# Mutations in a minibinder designed against TsaE

The target is the tRNA threonylcarbamoyladenosine biosynthesis protein TsaE from Alphaproteobacteria.

Target sequence: MMLENLAATEALAARLAALARPGDAILLSGELGAGKSAFARAFLRAAAGDPALEVPSPTFTLVQSYALPGGGQVHHLDLYRLGDASELAELGFEELAQDIMLIEWPERMDETPPGALRLQLSILDDDRREARLDGWEGRL

Starting binder sequence: SLRDRPVEILVQGDGIAYLLRFENPVARVFRIEGEREIEIRLEEAPPNGRQILRPHYNRLTGR

Modelled complex:
Amino acid sequence: MMLENLAATEALAARLAALARPGDAILLSGELGAGKSAFARAFLRAAAGDPALEVPSPTFTLVQSYALPGGGQVHHLDLYRLGDASELAELGFEELAQDIMLIEWPERMDETPPGALRLQLSILDDDRREARLDGWEGRL
Amino acid sequence: SLRDRPVEILVQGDGIAYLLRFENPVARVFRIEGEREIEIRLEEAPPNGRQILRPHYNRLTGR
Repeated sequence: MMLENLAATEALAARLAALARPGDAILLSGELGAGKSAFARAFLRAAAGDPALEVPSPTFTLVQSYALPGGGQVHHLDLYRLGDASELAELGFEELAQDIMLIEWPERMDETPPGALRLQLSILDDDRREARLDGWEGRL
Repeated sequence: SLRDRPVEILVQGDGIAYLLRFENPVARVFRIEGEREIEIRLEEAPPNGRQILRPHYNRLTGR
């Protein structure tokens, strides 16, 4: 789908946050400047019900976890610094996967969660982006 | 292995951020205030933060 501007990226993120359920994962890919950070921030703010939520860029953090108002959690994983896929077990990935996950650098995984939504963001021009979605059939 | 390098886990609840820093075998917990890290005991975190931190803390330290 075409994303005309930043607001369209943020609207997509809010829509997907409303559809997400415990046990769901979104696998987020895209080149630098494609809107991944804006997507992640809007997703987490929408899921947490907090438009002012601080969403720091992970520099050293593999996991950022956010409490939801009704109970449960959303986990924002950035696997760029993952040494190898076996480290996911050391992080307790199986327990995190019972909640909602937003995963950056999913390429570092040996296997991705079954039924995950794959979201790839691409640059079209200065203002426009493209979102390619695969998964969550019948829910979108 | 996560045991070969520092691991940091950030946790947020009710507008308060916490950092769990693991340097095997020691885990330290901090409350984030702006750019400052204030070391606390896990039990000093409010219930929402503690509920999220404790599983990570236990898992990394082996209980």

All structures and outcomes described here are computed predictions, and none has been checked by measurement.

## 1. S1Y

In the starting design, the first parent, binder Ser1 hydrogen-bonds to target Glu90 and, through its backbone, to Glu87. With S1Y, predicted affinity falls and the mutation is dropped. Tyrosine finds no steady partner, and binder Leu2 loses contacts with both glutamates, suggesting that the bulky ring unsettles the N-terminal loop.

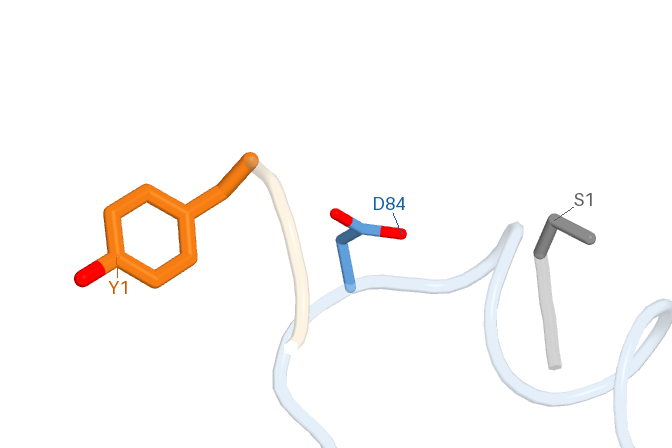
S1Y near target Asp84, with the old binder overlaid on the new pose (old side chain gray, new orange, target residues blue). Each close-up shows one of several predicted models, with close polar atoms joined by dashes; the text goes by what most predictions agree on, which may be fewer bonds.

## 2. R5E

Binder Arg5 forms a salt bridge with target Glu87 and a hydrogen bond to the Arg81 backbone. The R5E mutant is expected to be a weaker binder and is set aside. It cannot be placed reliably on the target, plausibly because the reversed charge repels Glu87.

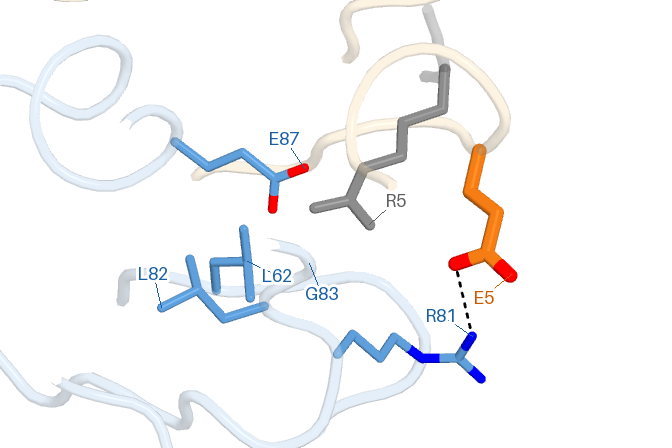
R5E with target Leu62, Arg81 and Glu87.

## 3. V11T and R59T

Binder Val11 grazes target Ser65, while binder Arg59 lies against Leu91 and Gly92, hydrogen-bonds to the Leu91 backbone and pairs with Glu95. Changing both to threonine brings a predicted loss, so the parent stays. Thr11 gains a hydrogen bond to the Ser65 backbone, but Thr59 touches only target Glu90. The missing salt bridge may matter, although either mutation could be responsible.

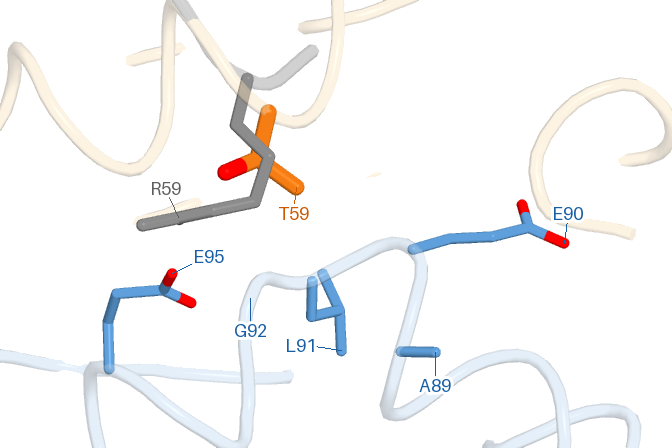
R59T with target Glu90, Leu91, Gly92 and Glu95.

## 4. Q12K and E37W

Binder Gln12 pairs backbone to backbone with target Ser65 and Ala67, hydrogen-bonds to the Glu54 backbone and rests on Tyr66. Binder Glu37 has no steady contact. With Q12K and E37W, computed binding is about unchanged, and neither is kept. Lys12 retains these contacts and adds target Leu53, while Trp37 stays unengaged. Another long, polar side chain seems acceptable at position 12.

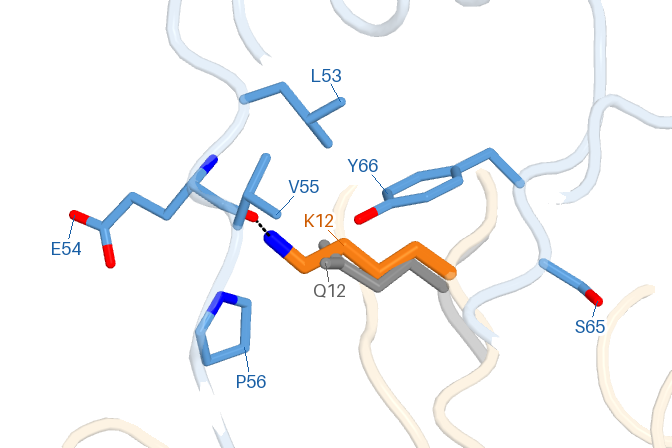
Q12K with target Leu53, Glu54, Ser65 and Tyr66.

## 5. R59L

R59L alone replaces the binder arginine that engages target Leu91, Gly92 and Glu95. Predicted affinity falls sharply, and the parent is retained. No dependable binding pose emerges. Leucine offers neither a charge nor side-chain hydrogen bonds, so hydrophobic packing alone is probably insufficient beside this acidic helix.

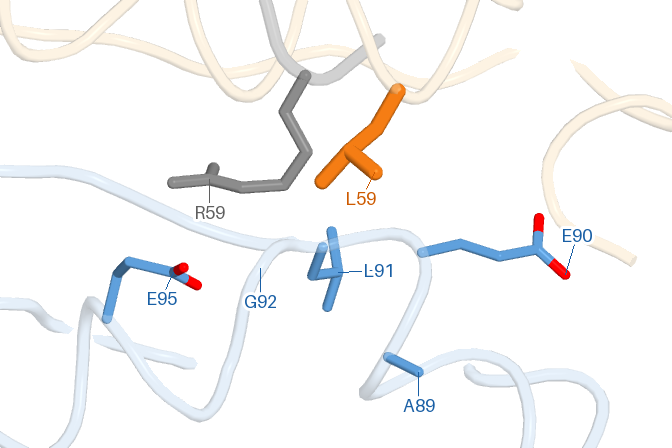
R59L with target Leu91, Gly92 and Glu95.

## 6. L2K and E8Y

Binder Leu2 nestles against target Glu87, Glu90 and Leu91, and binder Glu8 shares a backbone hydrogen bond with target Leu62. Together, L2K and E8Y are expected to hurt and are discarded. Tyr8 reaches target Phe60 and Thr61, but Lys2 disengages, and binder Ser1 and Arg5 lose hydrogen bonds. The leucine may anchor this loop, though its effect is not isolated.

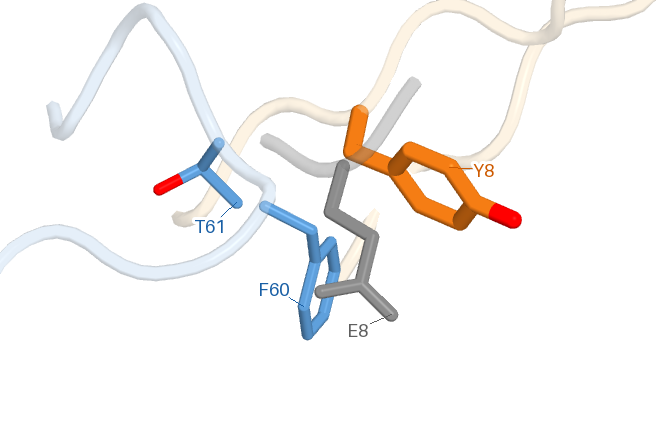
E8Y with target Phe60 and Thr61.

## 7. Q12R and R59M

This mutant changes binder Gln12, on target Tyr66, and binder Arg59, the partner of target Glu95. Computed binding goes down, leaving the parent in place. Arg12 reproduces the glutamine's contacts, whereas Met59 touches only target Gly92. Losing the charge at position 59 is the likelier cause, consistent with the threonine and leucine mutants.

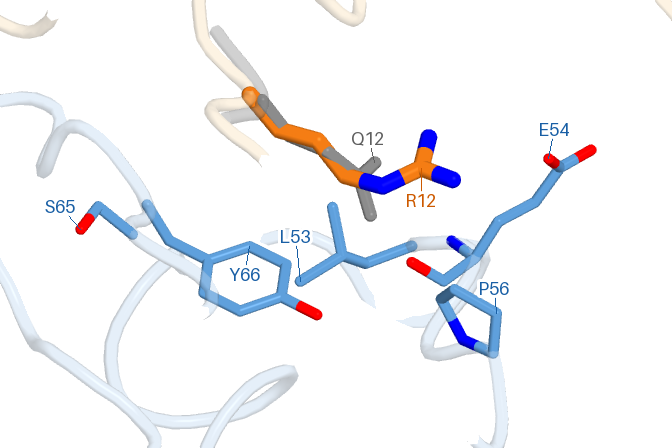
Q12R with target Glu54, Ser65 and Tyr66.

## 8. H56Y

His56, on the binder's helix, only brushes target Ser65, Leu91 and Leu96. H56Y gives a large predicted gain, and this mutant becomes the parent. Tyr56 hydrogen-bonds to Ser65 and sits against both leucines. Its longer side chain probably fills space left by histidine, matching the ring to nonpolar surface and the hydroxyl to serine.

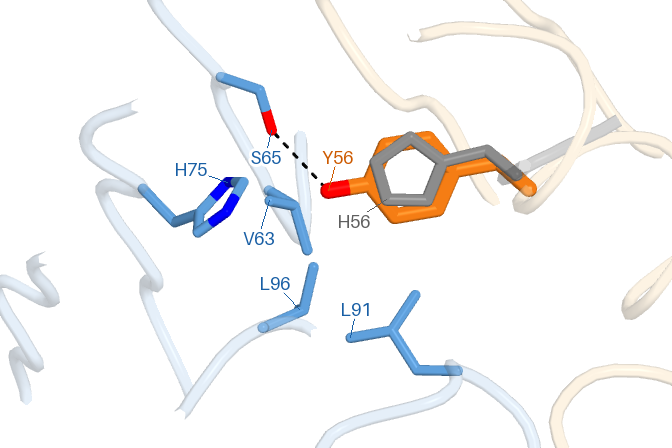
H56Y with target Val63, Ser65, Leu91 and Leu96.

## 9. R3Q and R54E

Binder Arg3 makes marginal contact with target Glu90, and binder Arg54 has no lasting partner. With R3Q and R54E, predicted affinity rises, and both are carried forward. Gln3 remains marginal and Glu54 stays unengaged, so the contacts do not explain the gain.

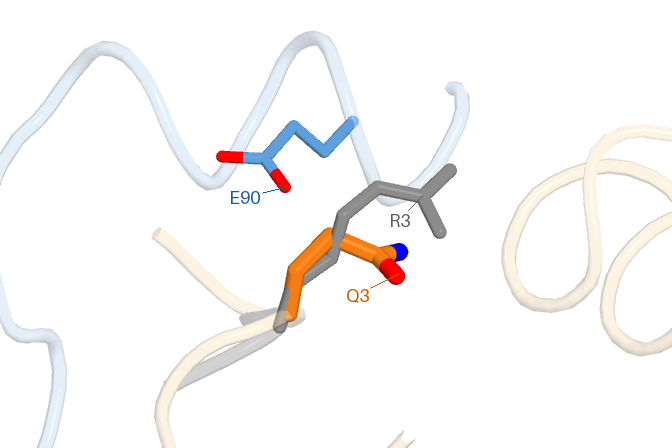
R3Q with target Glu90.

## 10. I9L and L10V

In the binder's first strand, Ile9 rests on target Val63, while Leu10 touches target Pro56 and Gln64. The I9L and L10V mutant is expected to be a weaker binder and is dropped. Backbone pairing and the Val63 contact survive, but Val10 trades Pro56 for target Thr61. Its shorter reach, or the altered branching at position 9, may loosen the fit.

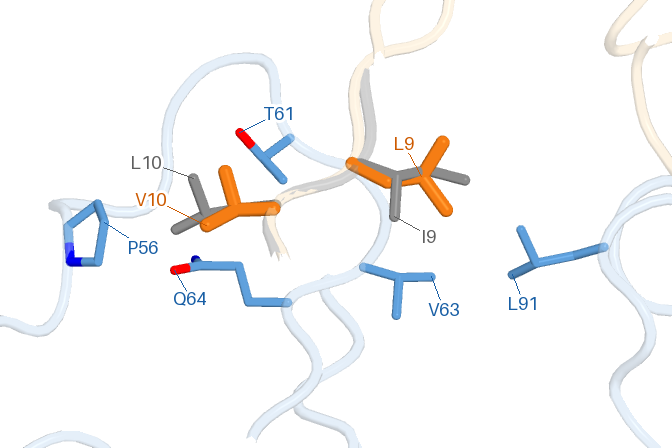
I9L and L10V with target Pro56, Thr61, Val63 and Gln64.

## 11. P55R and Y57W

Neither Pro55 nor Tyr57 in the binder's helix contacts the target steadily. P55R with Y57W is expected to help, and both enter the parent. Arg55 hydrogen-bonds to target Gln73 and lies against Glu95, and binder Arg59 adds a salt bridge to target Glu94. Trp57 remains unengaged. Arginine plausibly suits this acidic surface, and removing proline may steady the helix, but neither mutation is tested alone.

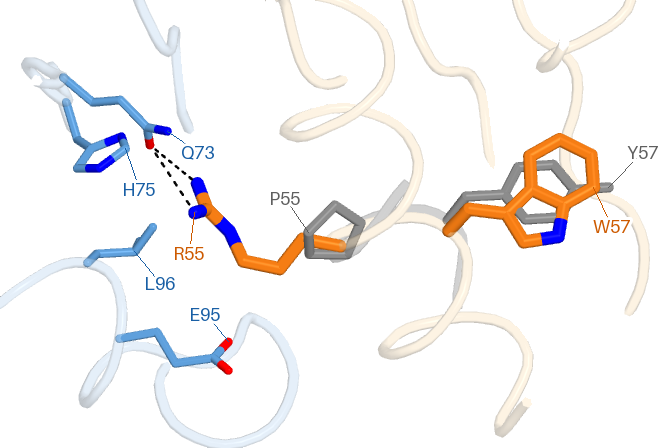
P55R and Y57W with target Gln73, His75, Glu95 and Leu96.

## 12. E8V and Q12D

Binder Glu8 now only skims target Phe60 through Val63, while binder Gln12 still holds Glu54 and Ser65 through Ala67. E8V with Q12D causes a large predicted loss and is not adopted. The binder shifts, Val8 makes only faint contacts, and Asp12 loses the backbone pairing. A short acidic side chain near target Glu54 may be unfavorable, though Val8 could contribute.

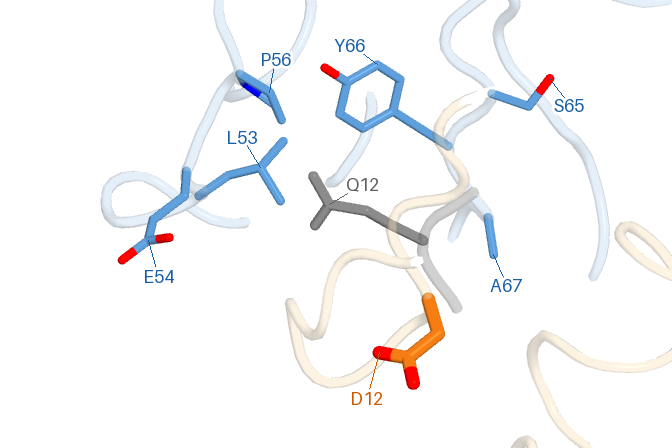
Q12D with target Glu54, Ser65, Tyr66 and Ala67.

## 13. L2V and Y56R

Binder Leu2 touches target Glu87, Glu90 and Leu91, and binder Tyr56 contacts Val63, Ser65, Leu91 and Leu96. With L2V and Y56R, computed binding goes down steeply, so the parent stands. Val2 keeps the same packing partners, but Arg56 merely grazes target Gln73, His75 and Leu96. Losing the aromatic ring from a largely nonpolar site is the likelier cause.

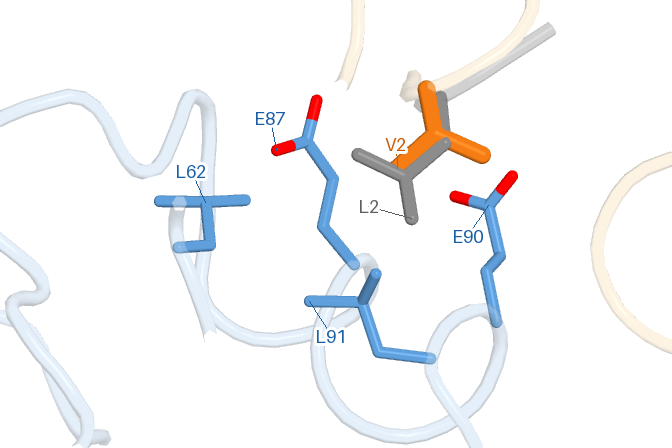
L2V with target Leu62, Glu87, Glu90 and Leu91.

## 14. V11N

Binder Val11 has only slight contact with target Ser65. V11N is expected to make a much weaker binder and is rejected. Asn11 brushes Ser65 and Gln73, while binder Leu10 loses target Pro56 and binder Ile52 loses Ser65 and Ala67. Valine favors strand geometry more than asparagine does and may hold these neighbors in position.

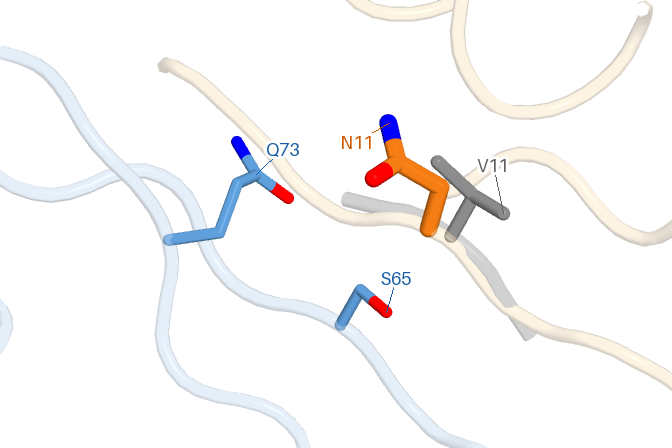
V11N with target Ser65 and Gln73.

## 15. L2R and R55N

Binder Leu2 sits on target Glu87, Glu90 and Leu91, and binder Arg55 engages Gln73 and Glu95. With L2R and R55N, predicted affinity falls greatly, and neither is retained. Arg2 forms a salt bridge with Glu87, but binder Ser1 and Arg5 lose hydrogen bonds, as they do with Lys2. Asn55 scarcely reaches Gln73. One new charge pair apparently cannot offset losses at both sites.

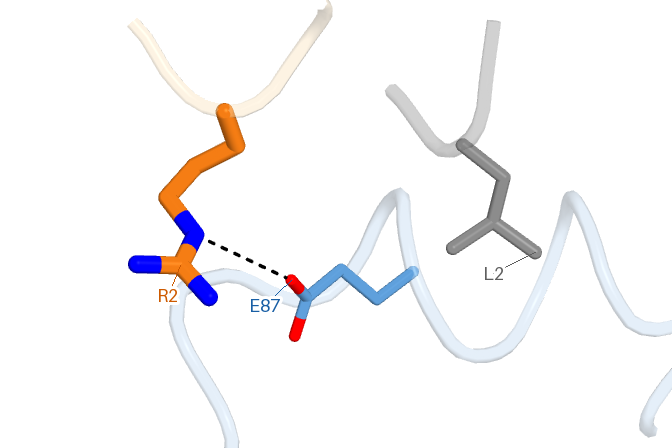
L2R with target Glu87, the old binder overlaid on the new pose.

## 16. I9L and Q12Y

Binder Ile9 contacts target Val63, and binder Gln12 engages Glu54 and Ser65 through Ala67. Combining I9L and Q12Y brings a predicted loss, and the parent is unchanged. Leu9 adds target Leu91 and Tyr12 adds target Leu53, but the hydrogen bond to the Glu54 backbone disappears. That bond may outweigh the extra packing, or leucine may suit the strand less well.

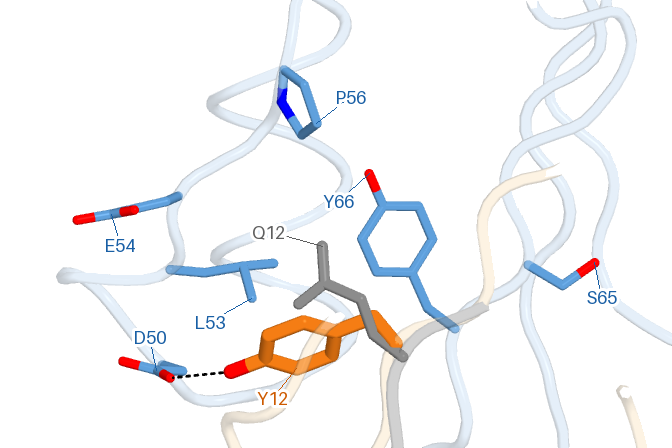
Q12Y with target Leu53, Glu54, Ser65 and Tyr66.

## 17. I9L and V11L

Binder Ile9, against target Val63, and binder Val11, just reaching Ser65, both become leucine. This is expected to hurt severely, and the pair is discarded. The bound position is too uncertain to assign contacts. Removing two beta-branched residues may destabilize the strand that pairs with the target.

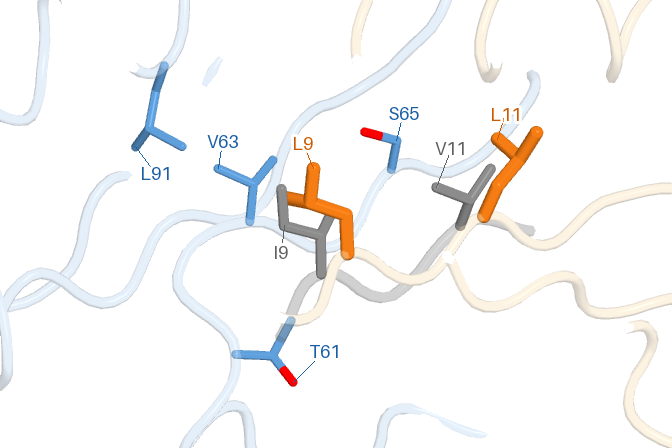
I9L and V11L with target Thr61, Val63, Ser65 and Leu91.

## 18. I9V and G13S

Binder Ile9 lies on target Val63, and binder Gly13 lightly touches Ala67. With I9V and G13S, predicted affinity holds about level, so the parent remains. Both contacts persist, although binder Ile52 loses target Ser65. Valine preserves beta branching, which may explain why it appears tolerated.

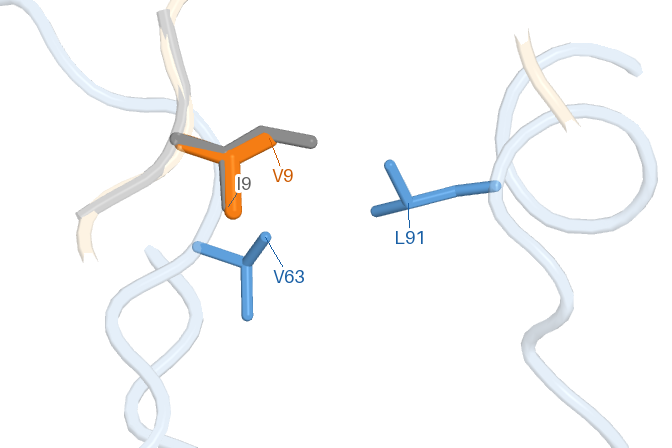
I9V with target Val63 and Leu91.

## The final design and what TsaE favors

The best design carries R3Q, R54E, P55R, H56Y and Y57W. It has a confidently modelled interface and is expected to be a much stronger binder than the starting design.

Final binder sequence: SLQDRPVEILVQGDGIAYLLRFENPVARVFRIEGEREIEIRLEEAPPNGRQILERYWNRLTGR

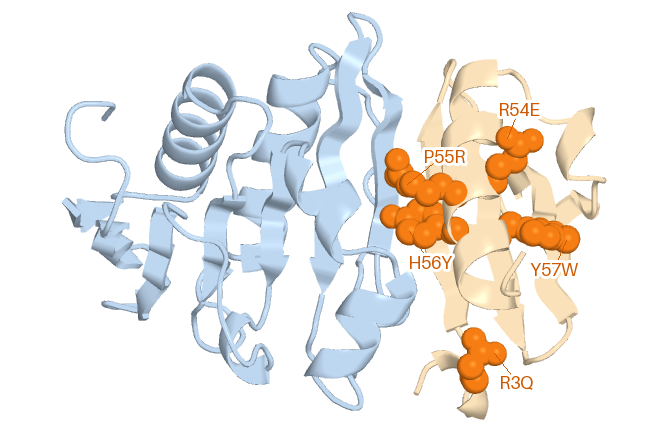
The final complex, with the target pale blue, the binder pale orange and side chains that differ from the start as orange spheres.

The predictions favor three contact regions. On the binder's helix, Tyr56 supplies an aromatic ring for target Val63, Leu91 and Leu96 and a hydrogen bond to Ser65. Beside it, Ile52 provides nonpolar packing, and the long, positive Arg55 and Arg59 engage target Gln73, Glu94 and Glu95.

The binder's first strand pairs with target Val63, Ser65 and Ala67. It appears to prefer nonpolar, beta-branched residues at positions 9 and 11, leucine at 10 and a long hydrogen-bond donor at 12. In the binder's N-terminal loop, small polar Ser1, hydrophobic Leu2 and positive Arg5 hold the target helix around Glu87 and Glu90.

The predictions argue against tyrosine at binder position 1, an acid at 5, asparagine at 11 and uncharged residues at 59. Less directly, the double mutants also disfavor a positive charge at 2 or 56, leucine at 9 and aspartate at 12.